Client: The target is a putative isomerase from Acidobacteriaceae: MTNLEALHVYRRYVETWKPISDAQRKSILSEVFDENVEYLVPEYVGGTSAAIEDMERFQKQYPGAHFDIENVSTHHAVALFKWVLILPEGKVTVKGHDCIRFSPAGKIESLLTFGPASPKS

The starting nanobody, numbered sequentially along its chain, is: QVQLVESGGGSVQAGGSLRLSCAASGTKGKIIDMGWFRQAPGKEREGVAALNVESGSTYYADSVKGRFTVSLDNAKNTVYLQMNSLKPEDTALYYCAAVVEPDKSPGYEDLKLYWGQGTQVTVSA

This is the structural model for those sequences.
Amino acid sequence: MTNLEALHVYRRYVETWKPISDAQRKSILSEVFDENVEYLVPEYVGGTSAAIEDMERFQKQYPGAHFDIENVSTHHAVALFKWVLILPEGKVTVKGHDCIRFSPAGKIESLLTFGPASPKS
Amino acid sequence: QVQLVESGGGSVQAGGSLRLSCAASGTKGKIIDMGWFRQAPGKEREGVAALNVESGSTYYADSVKGRFTVSLDNAKNTVYLQMNSLKPEDTALYYCAAVVEPDKSPGYEDLKLYWGQGTQVTVSA
Repeated sequence: MTNLEALHVYRRYVETWKPISDAQRKSILSEVFDENVEYLVPEYVGGTSAAIEDMERFQKQYPGAHFDIENVSTHHAVALFKWVLILPEGKVTVKGHDCIRFSPAGKIESLLTFGPASPKS
Repeated sequence: QVQLVESGGGSVQAGGSLRLSCAASGTKGKIIDMGWFRQAPGKEREGVAALNVESGSTYYADSVKGRFTVSLDNAKNTVYLQMNSLKPEDTALYYCAAVVEPDKSPGYEDLKLYWGQGTQVTVSA
């Protein structure tokens, strides 16, 4: 798997964190998530439904914000992405990493997040 | 600092062909991947084709397989996209992308991602 192939899949995934419709979000996730995806972030554990719940919480907490991708590094079927949280005014607030394992079909079968997982309330 | 300059965009009728070029300059590191993304109006940027410089391995989006070919002139650090059997759905702004290993990386440093400014491709019905 090339770095740019992994980037394509991850960019599709990152779109689901934007304020898009539920139908669009589910459609994209069915494209990029393995059916049995393991979603492991500090406050959420599960599959596709856990990821959707996390995205909904994010949109409520940070309306109009999005993520961008600074770096990608791959080896075998594993990729490390550095993401940044960008506020609506364009300010970068926090950064973190997603470690992803891809299935043989090129879908995300495992996604582990490191970095600030929860904004301080 | 890597600069990516795309060329070869334009207007063509459905069924026609175009060849895009992207020259990389100013690199102080090793180019690992080069490839093409595209963004149609009202859509997010999506991957089209990519090539690993060392292995020659290629990736193609399903929507372009059999019609598009990515290739590299390693001596010129230039990636090409040959687009055949063009469809109106291929209308988009086409971006070159490169992934570069930093000059002084000891092997575990994140690779740097660079983008071109894009070249417009318009396919008429």

Consultant: All structures and binding effects here are model predictions, and experiments might show something different.

Client: What happens with Asp33Ile in the nanobody's CDR1 together with Tyr59Leu in CDR2?

Consultant: This mutant underperforms the starting design in silico by a wide margin. Asp33 originally rests against the target's Thr2, Asn3 and Leu4 and hydrogen bonds to the backbone of the latter two, while Tyr59 lies against target Glu5. The mutant has no reliable pose. Isoleucine cannot make those hydrogen bonds, but either substitution could be responsible.

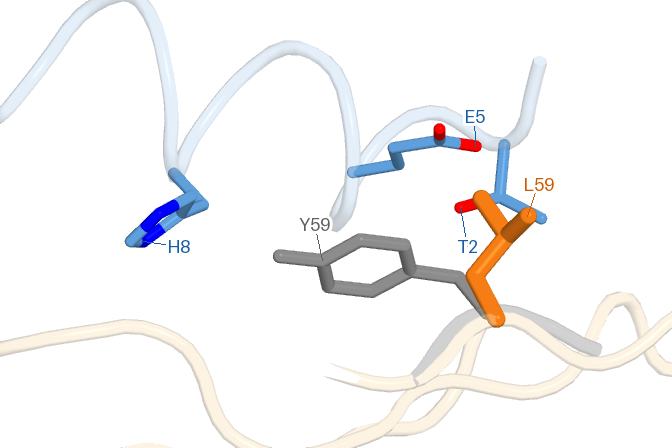
Tyr59Leu overlaid on the earlier pose, with the old side chain gray, the new one orange, and target Thr2, Glu5 and His8 blue. Each close-up shows one of several predicted models, with close polar atoms joined by dashes; the text counts only contacts that most of the models share.

Client: What about Leu113Asn in CDR3?

Consultant: It is predicted to impair binding. Leu113 makes a hydrophobic contact with the target's Leu7, and with asparagine the complex cannot be placed with confidence. A polar amide is probably a poor partner for that leucine.

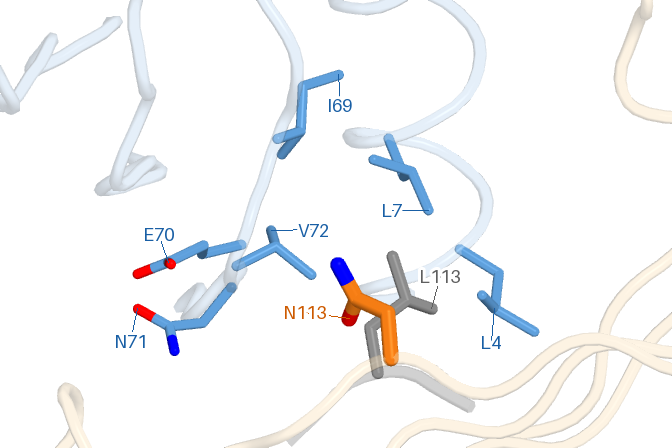
Leu113Asn with target Leu4, Leu7 and Ile69 through Val72.

Client: And Tyr108Glu, also in CDR3?

Consultant: Predicted binding is essentially unchanged. Neither tyrosine nor glutamate keeps a consistent contact with the target, so the starting design remains the current lead.

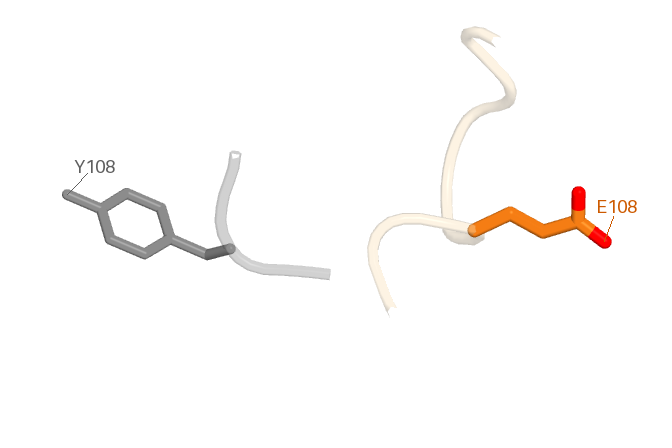
Tyr108Glu, with no target residue near enough to be drawn.

Client: How does Asp33Asn do?

Consultant: It underperforms badly in silico. Aspartate's hydrogen bonds to the backbone of target Asn3 and Leu4 give way to an uncertain pose. Asparagine is nearly the same size, which points to the lost charge. Those target residues begin a helix, where exposed backbone NH groups and the helix dipole tend to favor a carboxylate.

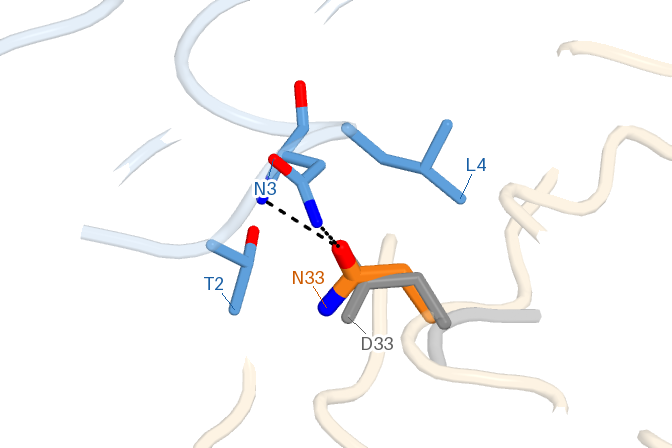
Asp33Asn beside target Thr2, Asn3 and Leu4.

Client: What does Ser57Thr do in CDR2?

Consultant: The mutant performs about level with the current lead in silico. Both serine and threonine only graze the target's Thr2, so the extra methyl group has little to act on. It is not kept.

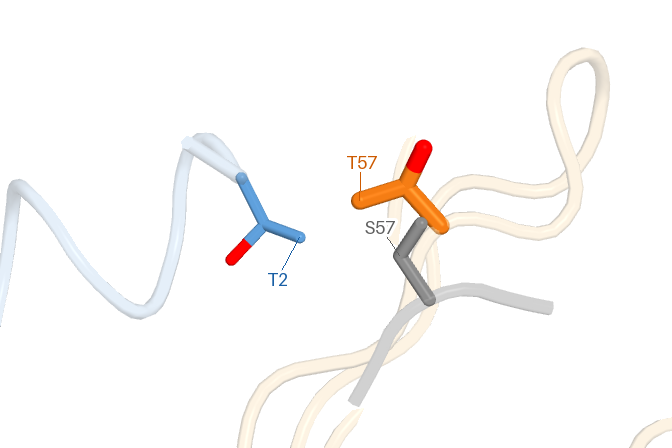
Ser57Thr near target Thr2.

Client: How about Asp33Val?

Consultant: Valine is predicted to impair binding severely, and no dependable pose emerges. Where aspartate accepts hydrogen bonds from the target's backbone, valine offers only hydrocarbon, which would leave those polar groups without a partner.

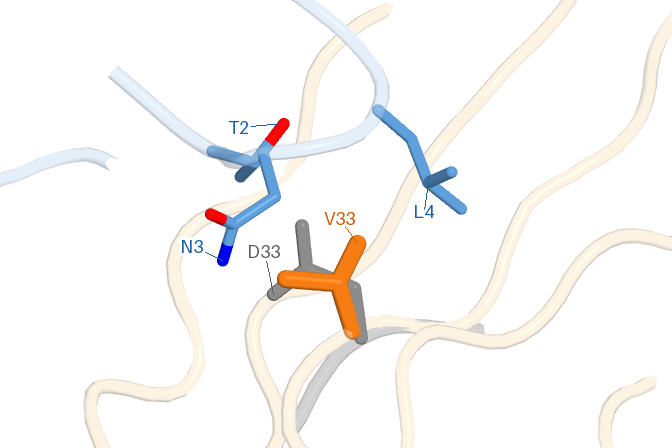
Asp33Val overlaid on the earlier pose, with target Thr2, Asn3 and Leu4.

Client: And Asp33Glu?

Consultant: This mutant outperforms the starting design in silico and becomes the current lead. Glu33 retains the hydrogen bonds to the backbone of target Asn3 and Leu4 and adds hydrogen bonds to Thr2 and Asn3. The longer side chain seems to preserve the useful charge while reaching more partners. Elsewhere, the nanobody's Leu113 gains a backbone-to-backbone hydrogen bond with target Glu70.

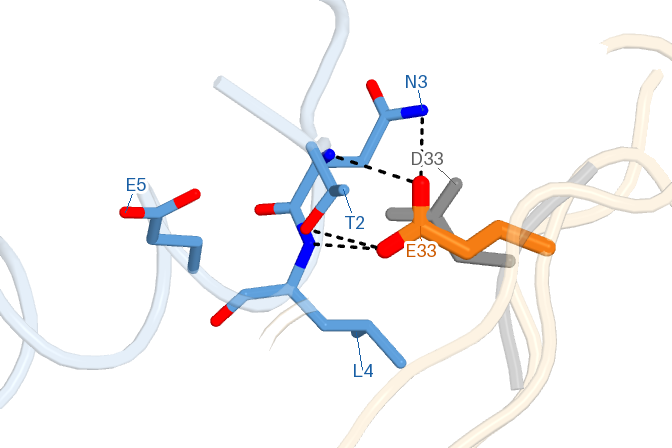
Asp33Glu with target Thr2, Asn3, Leu4 and Glu5.

Client: With Glu33 in place, what comes of Ile32Tyr in CDR1 plus Tyr108Trp?

Consultant: The pair is predicted to impair binding heavily. In the current lead, Ile32 only brushes the target's Asn3 and Tyr108 has no lasting contact, yet the mutant has no trustworthy pose. Larger rings might disturb the loops, but the contacts don't explain the result or single out either substitution.

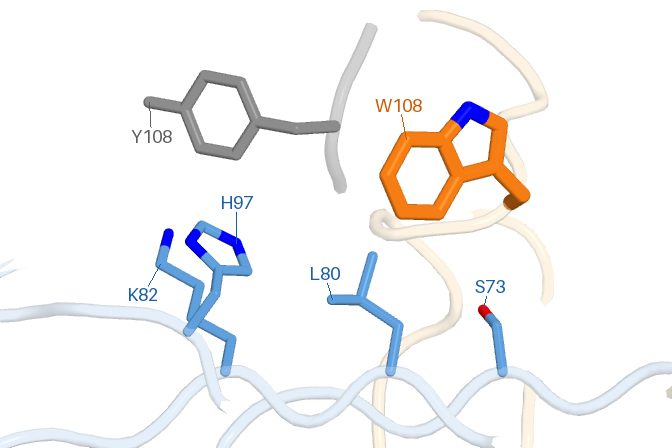
Tyr108Trp overlaid on the earlier pose, with target Ser73, Leu80, Lys82 and His97.

Client: What does Tyr108Glu do in this background?

Consultant: Here it underperforms sharply in silico. Position 108 still has no persistent target contact with either side chain, but the pose moves. In the nanobody's framework, Phe37 and Arg45 lose touch with target Arg11, and Glu44 loses its salt bridge to target Lys18. The effect looks indirect, and the contacts don't show why it appears only now. A substitution tolerated in one background needs rechecking in another.

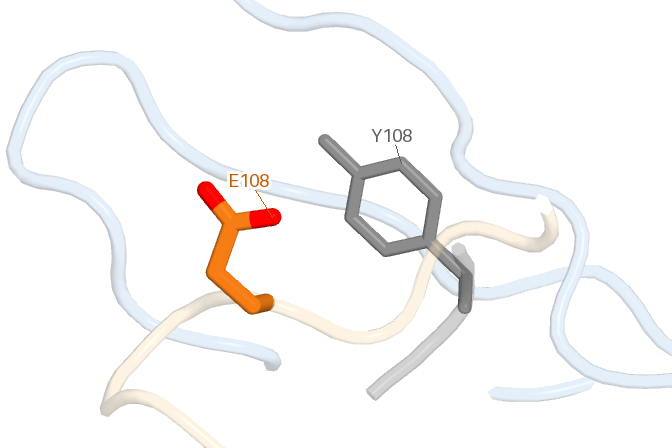
Tyr108Glu with the old binder overlaid on the new pose and no target residue in drawing range.

Client: What about Gly35Pro in CDR1 combined with Leu113Tyr?

Consultant: A large impairment of binding is predicted, with the pose left unresolved. Gly35 sits just within reach of the target's Leu4, while Leu113 contacts Leu7 and bonds to the Glu70 backbone. Proline could distort the nanobody's strand, and tyrosine could crowd the space beside Leu7, but this mutant cannot separate those possibilities.

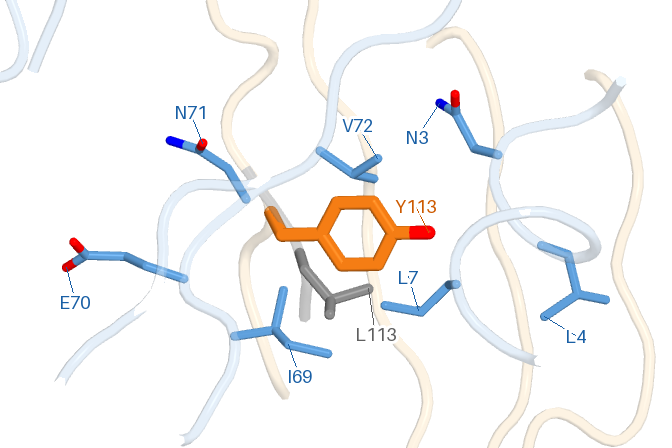
Leu113Tyr with target Asn3, Leu4, Leu7 and Ile69 through Val72.

Client: And Glu33Phe with Tyr108Trp?

Consultant: That combination falls far below the current lead in silico and yields no credible pose. Phenylalanine cannot reproduce Glu33's hydrogen bonds to target Thr2, Asn3 and Leu4, whereas Tyr108 has no stable contact to lose. Losing the carboxylate fits the earlier results, although tryptophan may contribute too.

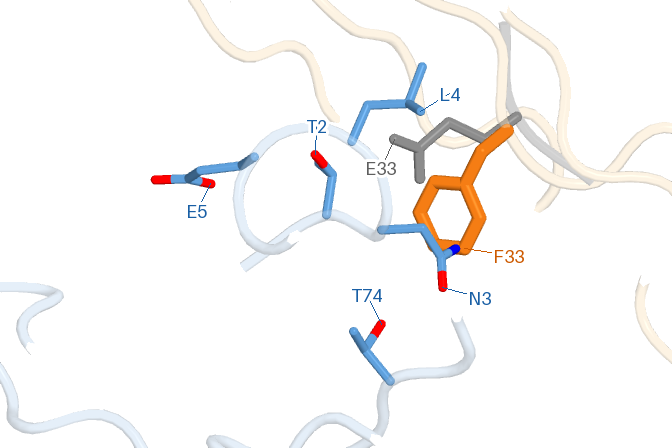
Glu33Phe overlaid on the earlier pose, with target Thr2 through Glu5 and Thr74.

Client: How does Ser57Lys fare?

Consultant: It leaves predicted binding about where it is. Lysine settles against the target's Thr2, which serine only skims, but the fuller contact brings no clear benefit. The current lead keeps Ser57.

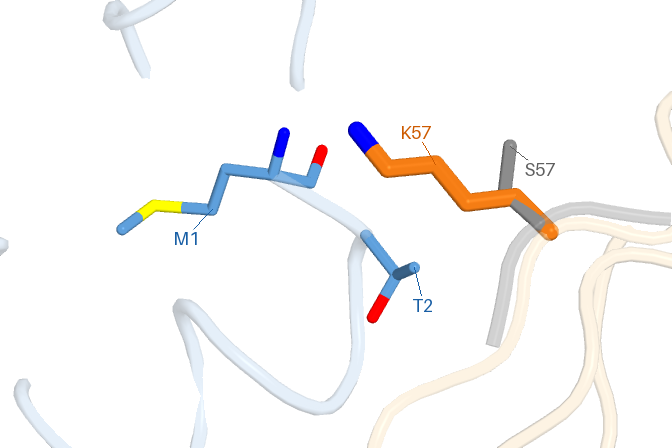
Ser57Lys near target Met1 and Thr2.

Client: What is the effect of Asp110Asn in CDR3?

Consultant: It underperforms in silico. Asp110 lightly touches the target's Asn71, whereas Asn110 lies against target Asp68 and hydrogen bonds to it, perhaps because their charges no longer repel. The pose shifts as well. The nanobody's Ala50 and Tyr59 pick up target Thr2, but Glu33 loses its hold on that residue, and Phe37 trades target Leu7 for Glu5. The new contacts apparently don't repay what is lost.

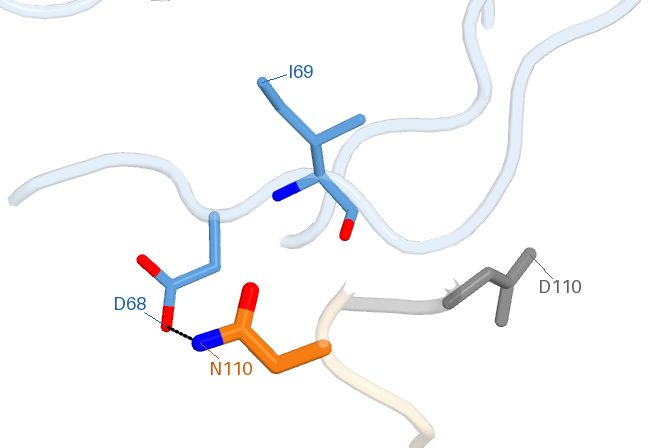
Asp110Asn with the old binder overlaid on the new pose, beside target Asp68 and Ile69.

Client: What about Tyr59Ile together with Leu113Thr?

Consultant: Together they are predicted to impair binding greatly. The current lead has Tyr59 against target Glu5 and Leu113 against target Leu7, while the mutant's placement is uncertain. Shorter, beta-branched side chains may fill both sites poorly, though their individual effects are unknown.

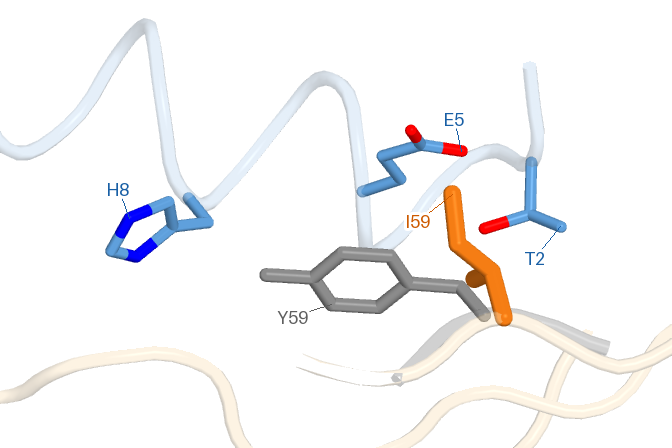
Tyr59Ile overlaid on the earlier pose, with target Thr2, Glu5 and His8.

Client: And Leu111Asn in CDR3?

Consultant: This substitution is predicted to improve binding, so it joins Glu33 in the current lead. Leu111 rests against the target's Ser73 and hydrogen bonds through its backbone to Asn71. Asn111 keeps that bond, hydrogen bonds to Ser73 and pairs backbone to backbone with target Val72. The neighboring Asp110 also gains a bond from its backbone to Asn71. A small polar side chain seems to suit this polar stretch of strand and let the loop lie more closely along it.

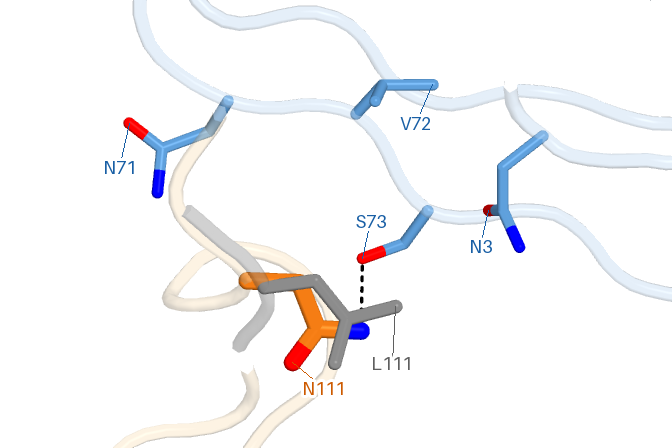
Leu111Asn with target Asn3, Asn71, Val72 and Ser73.

Client: What happens with Ser57Lys plus Glu109Val in CDR3?

Consultant: The mutant outperforms the current lead in silico, and both substitutions are carried forward. Lys57 makes fuller contact with target Thr2 than serine does, and Tyr59 now touches it too. Glu109 hardly reaches target Ser73, but Val109 hydrogen bonds to it through the backbone, as does Asp110. Asn111 gives up its side-chain bond to Ser73, while Tyr108 comes to rest against target His75.

Valine favors an extended backbone, which may help the loop follow the target's strand. Since Ser57Lys alone was neutral earlier, Val109 is the likelier contributor, but neither is isolated in this background.

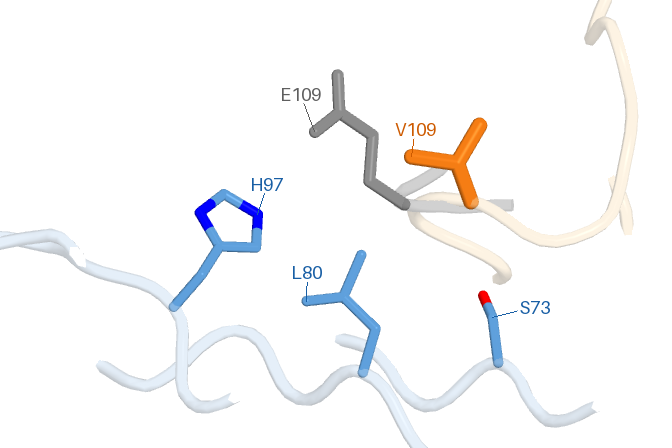
Glu109Val with target Ser73, Leu80 and His97.

Client: How about Tyr108His with Asn111Thr?

Consultant: This pair is predicted to impair binding. His108 exchanges tyrosine's contact with target His75 for a bond from its backbone to Ser73. Thr111 keeps the backbone bond to target Asn71, loses the one Asn111 makes to Ser73, and bonds to Val72 through its side chain instead of its backbone. The nanobody's Asp110 also loses its backbone bonds to Asn71 and Ser73, and Val99 loses contact with Val72. The strand pairing appears to loosen, through either substitution or both.

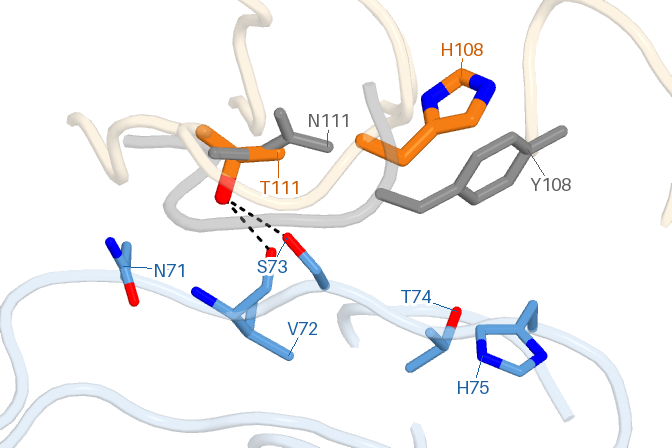
Asn111Thr and Tyr108His along target Asn71 through His75.

Client: And Val99Phe in CDR3?

Consultant: In silico it underperforms by a large margin, with no convincing pose. Val99 nestles among the target's Asn3, Leu4 and Val72, where helix and strand meet. A phenyl ring is probably too bulky for that space.

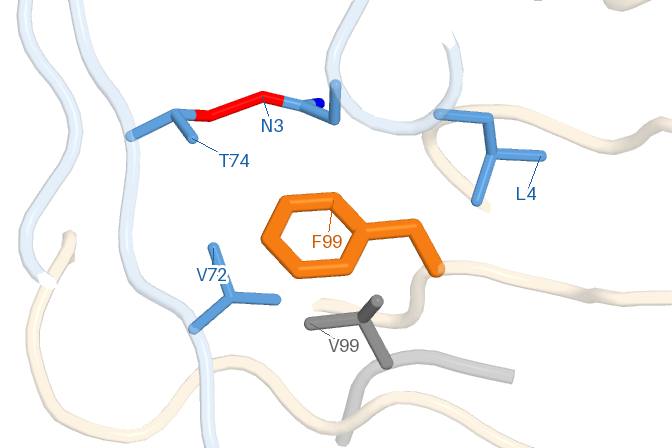
Val99Phe with target Asn3, Leu4, Val72 and Thr74.

Client: Which design comes out best overall?

Consultant: The one carrying Asp33Glu, Ser57Lys, Glu109Val and Leu111Asn. It far outperforms the starting design in silico, and its interface is predicted with confidence.

Its sequence is: QVQLVESGGGSVQAGGSLRLSCAASGTKGKIIEMGWFRQAPGKEREGVAALNVESGKTYYADSVKGRFTVSLDNAKNTVYLQMNSLKPEDTALYYCAAVVEPDKSPGYVDNKLYWGQGTQVTVSA

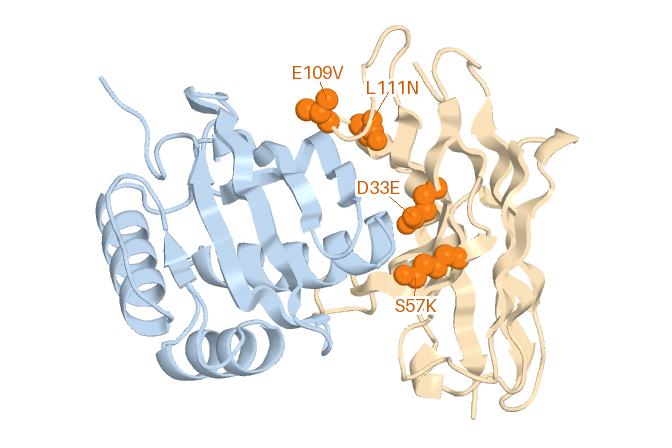
The final complex, with the target pale blue, the nanobody pale orange and the side chains that differ from the start as orange spheres.

Client: So what does this target want from a binder?

Consultant: The predictions favor a carboxylate at nanobody position 33, preferably glutamate, to cap the start of the target's first helix around Thr2, Asn3 and Leu4. They also favor compact hydrophobic side chains along that helix, with Ala50, Ala97 and Val99 against target Leu4 and Leu113 against Leu7. The framework's Phe37 and Trp115 extend this surface, Tyr59 covers target Thr2 and Glu5, and Glu44 forms a salt bridge with target Lys18, though these residues are not varied singly.

The other anchor is CDR3 running along the target's strand from Glu70 to His75, largely through backbone hydrogen bonds. There the predictions favor asparagine at 111, aspartate at 110, which also bonds to target His97 in the final design, and probably valine at 109. Tyr108 is worth retaining, while position 57 tolerates serine, threonine or lysine.

They disfavor an uncharged residue at 33, a bulky ring at 99, asparagine at 110 or 113, and changes that pull the framework away from target Arg11 and Lys18.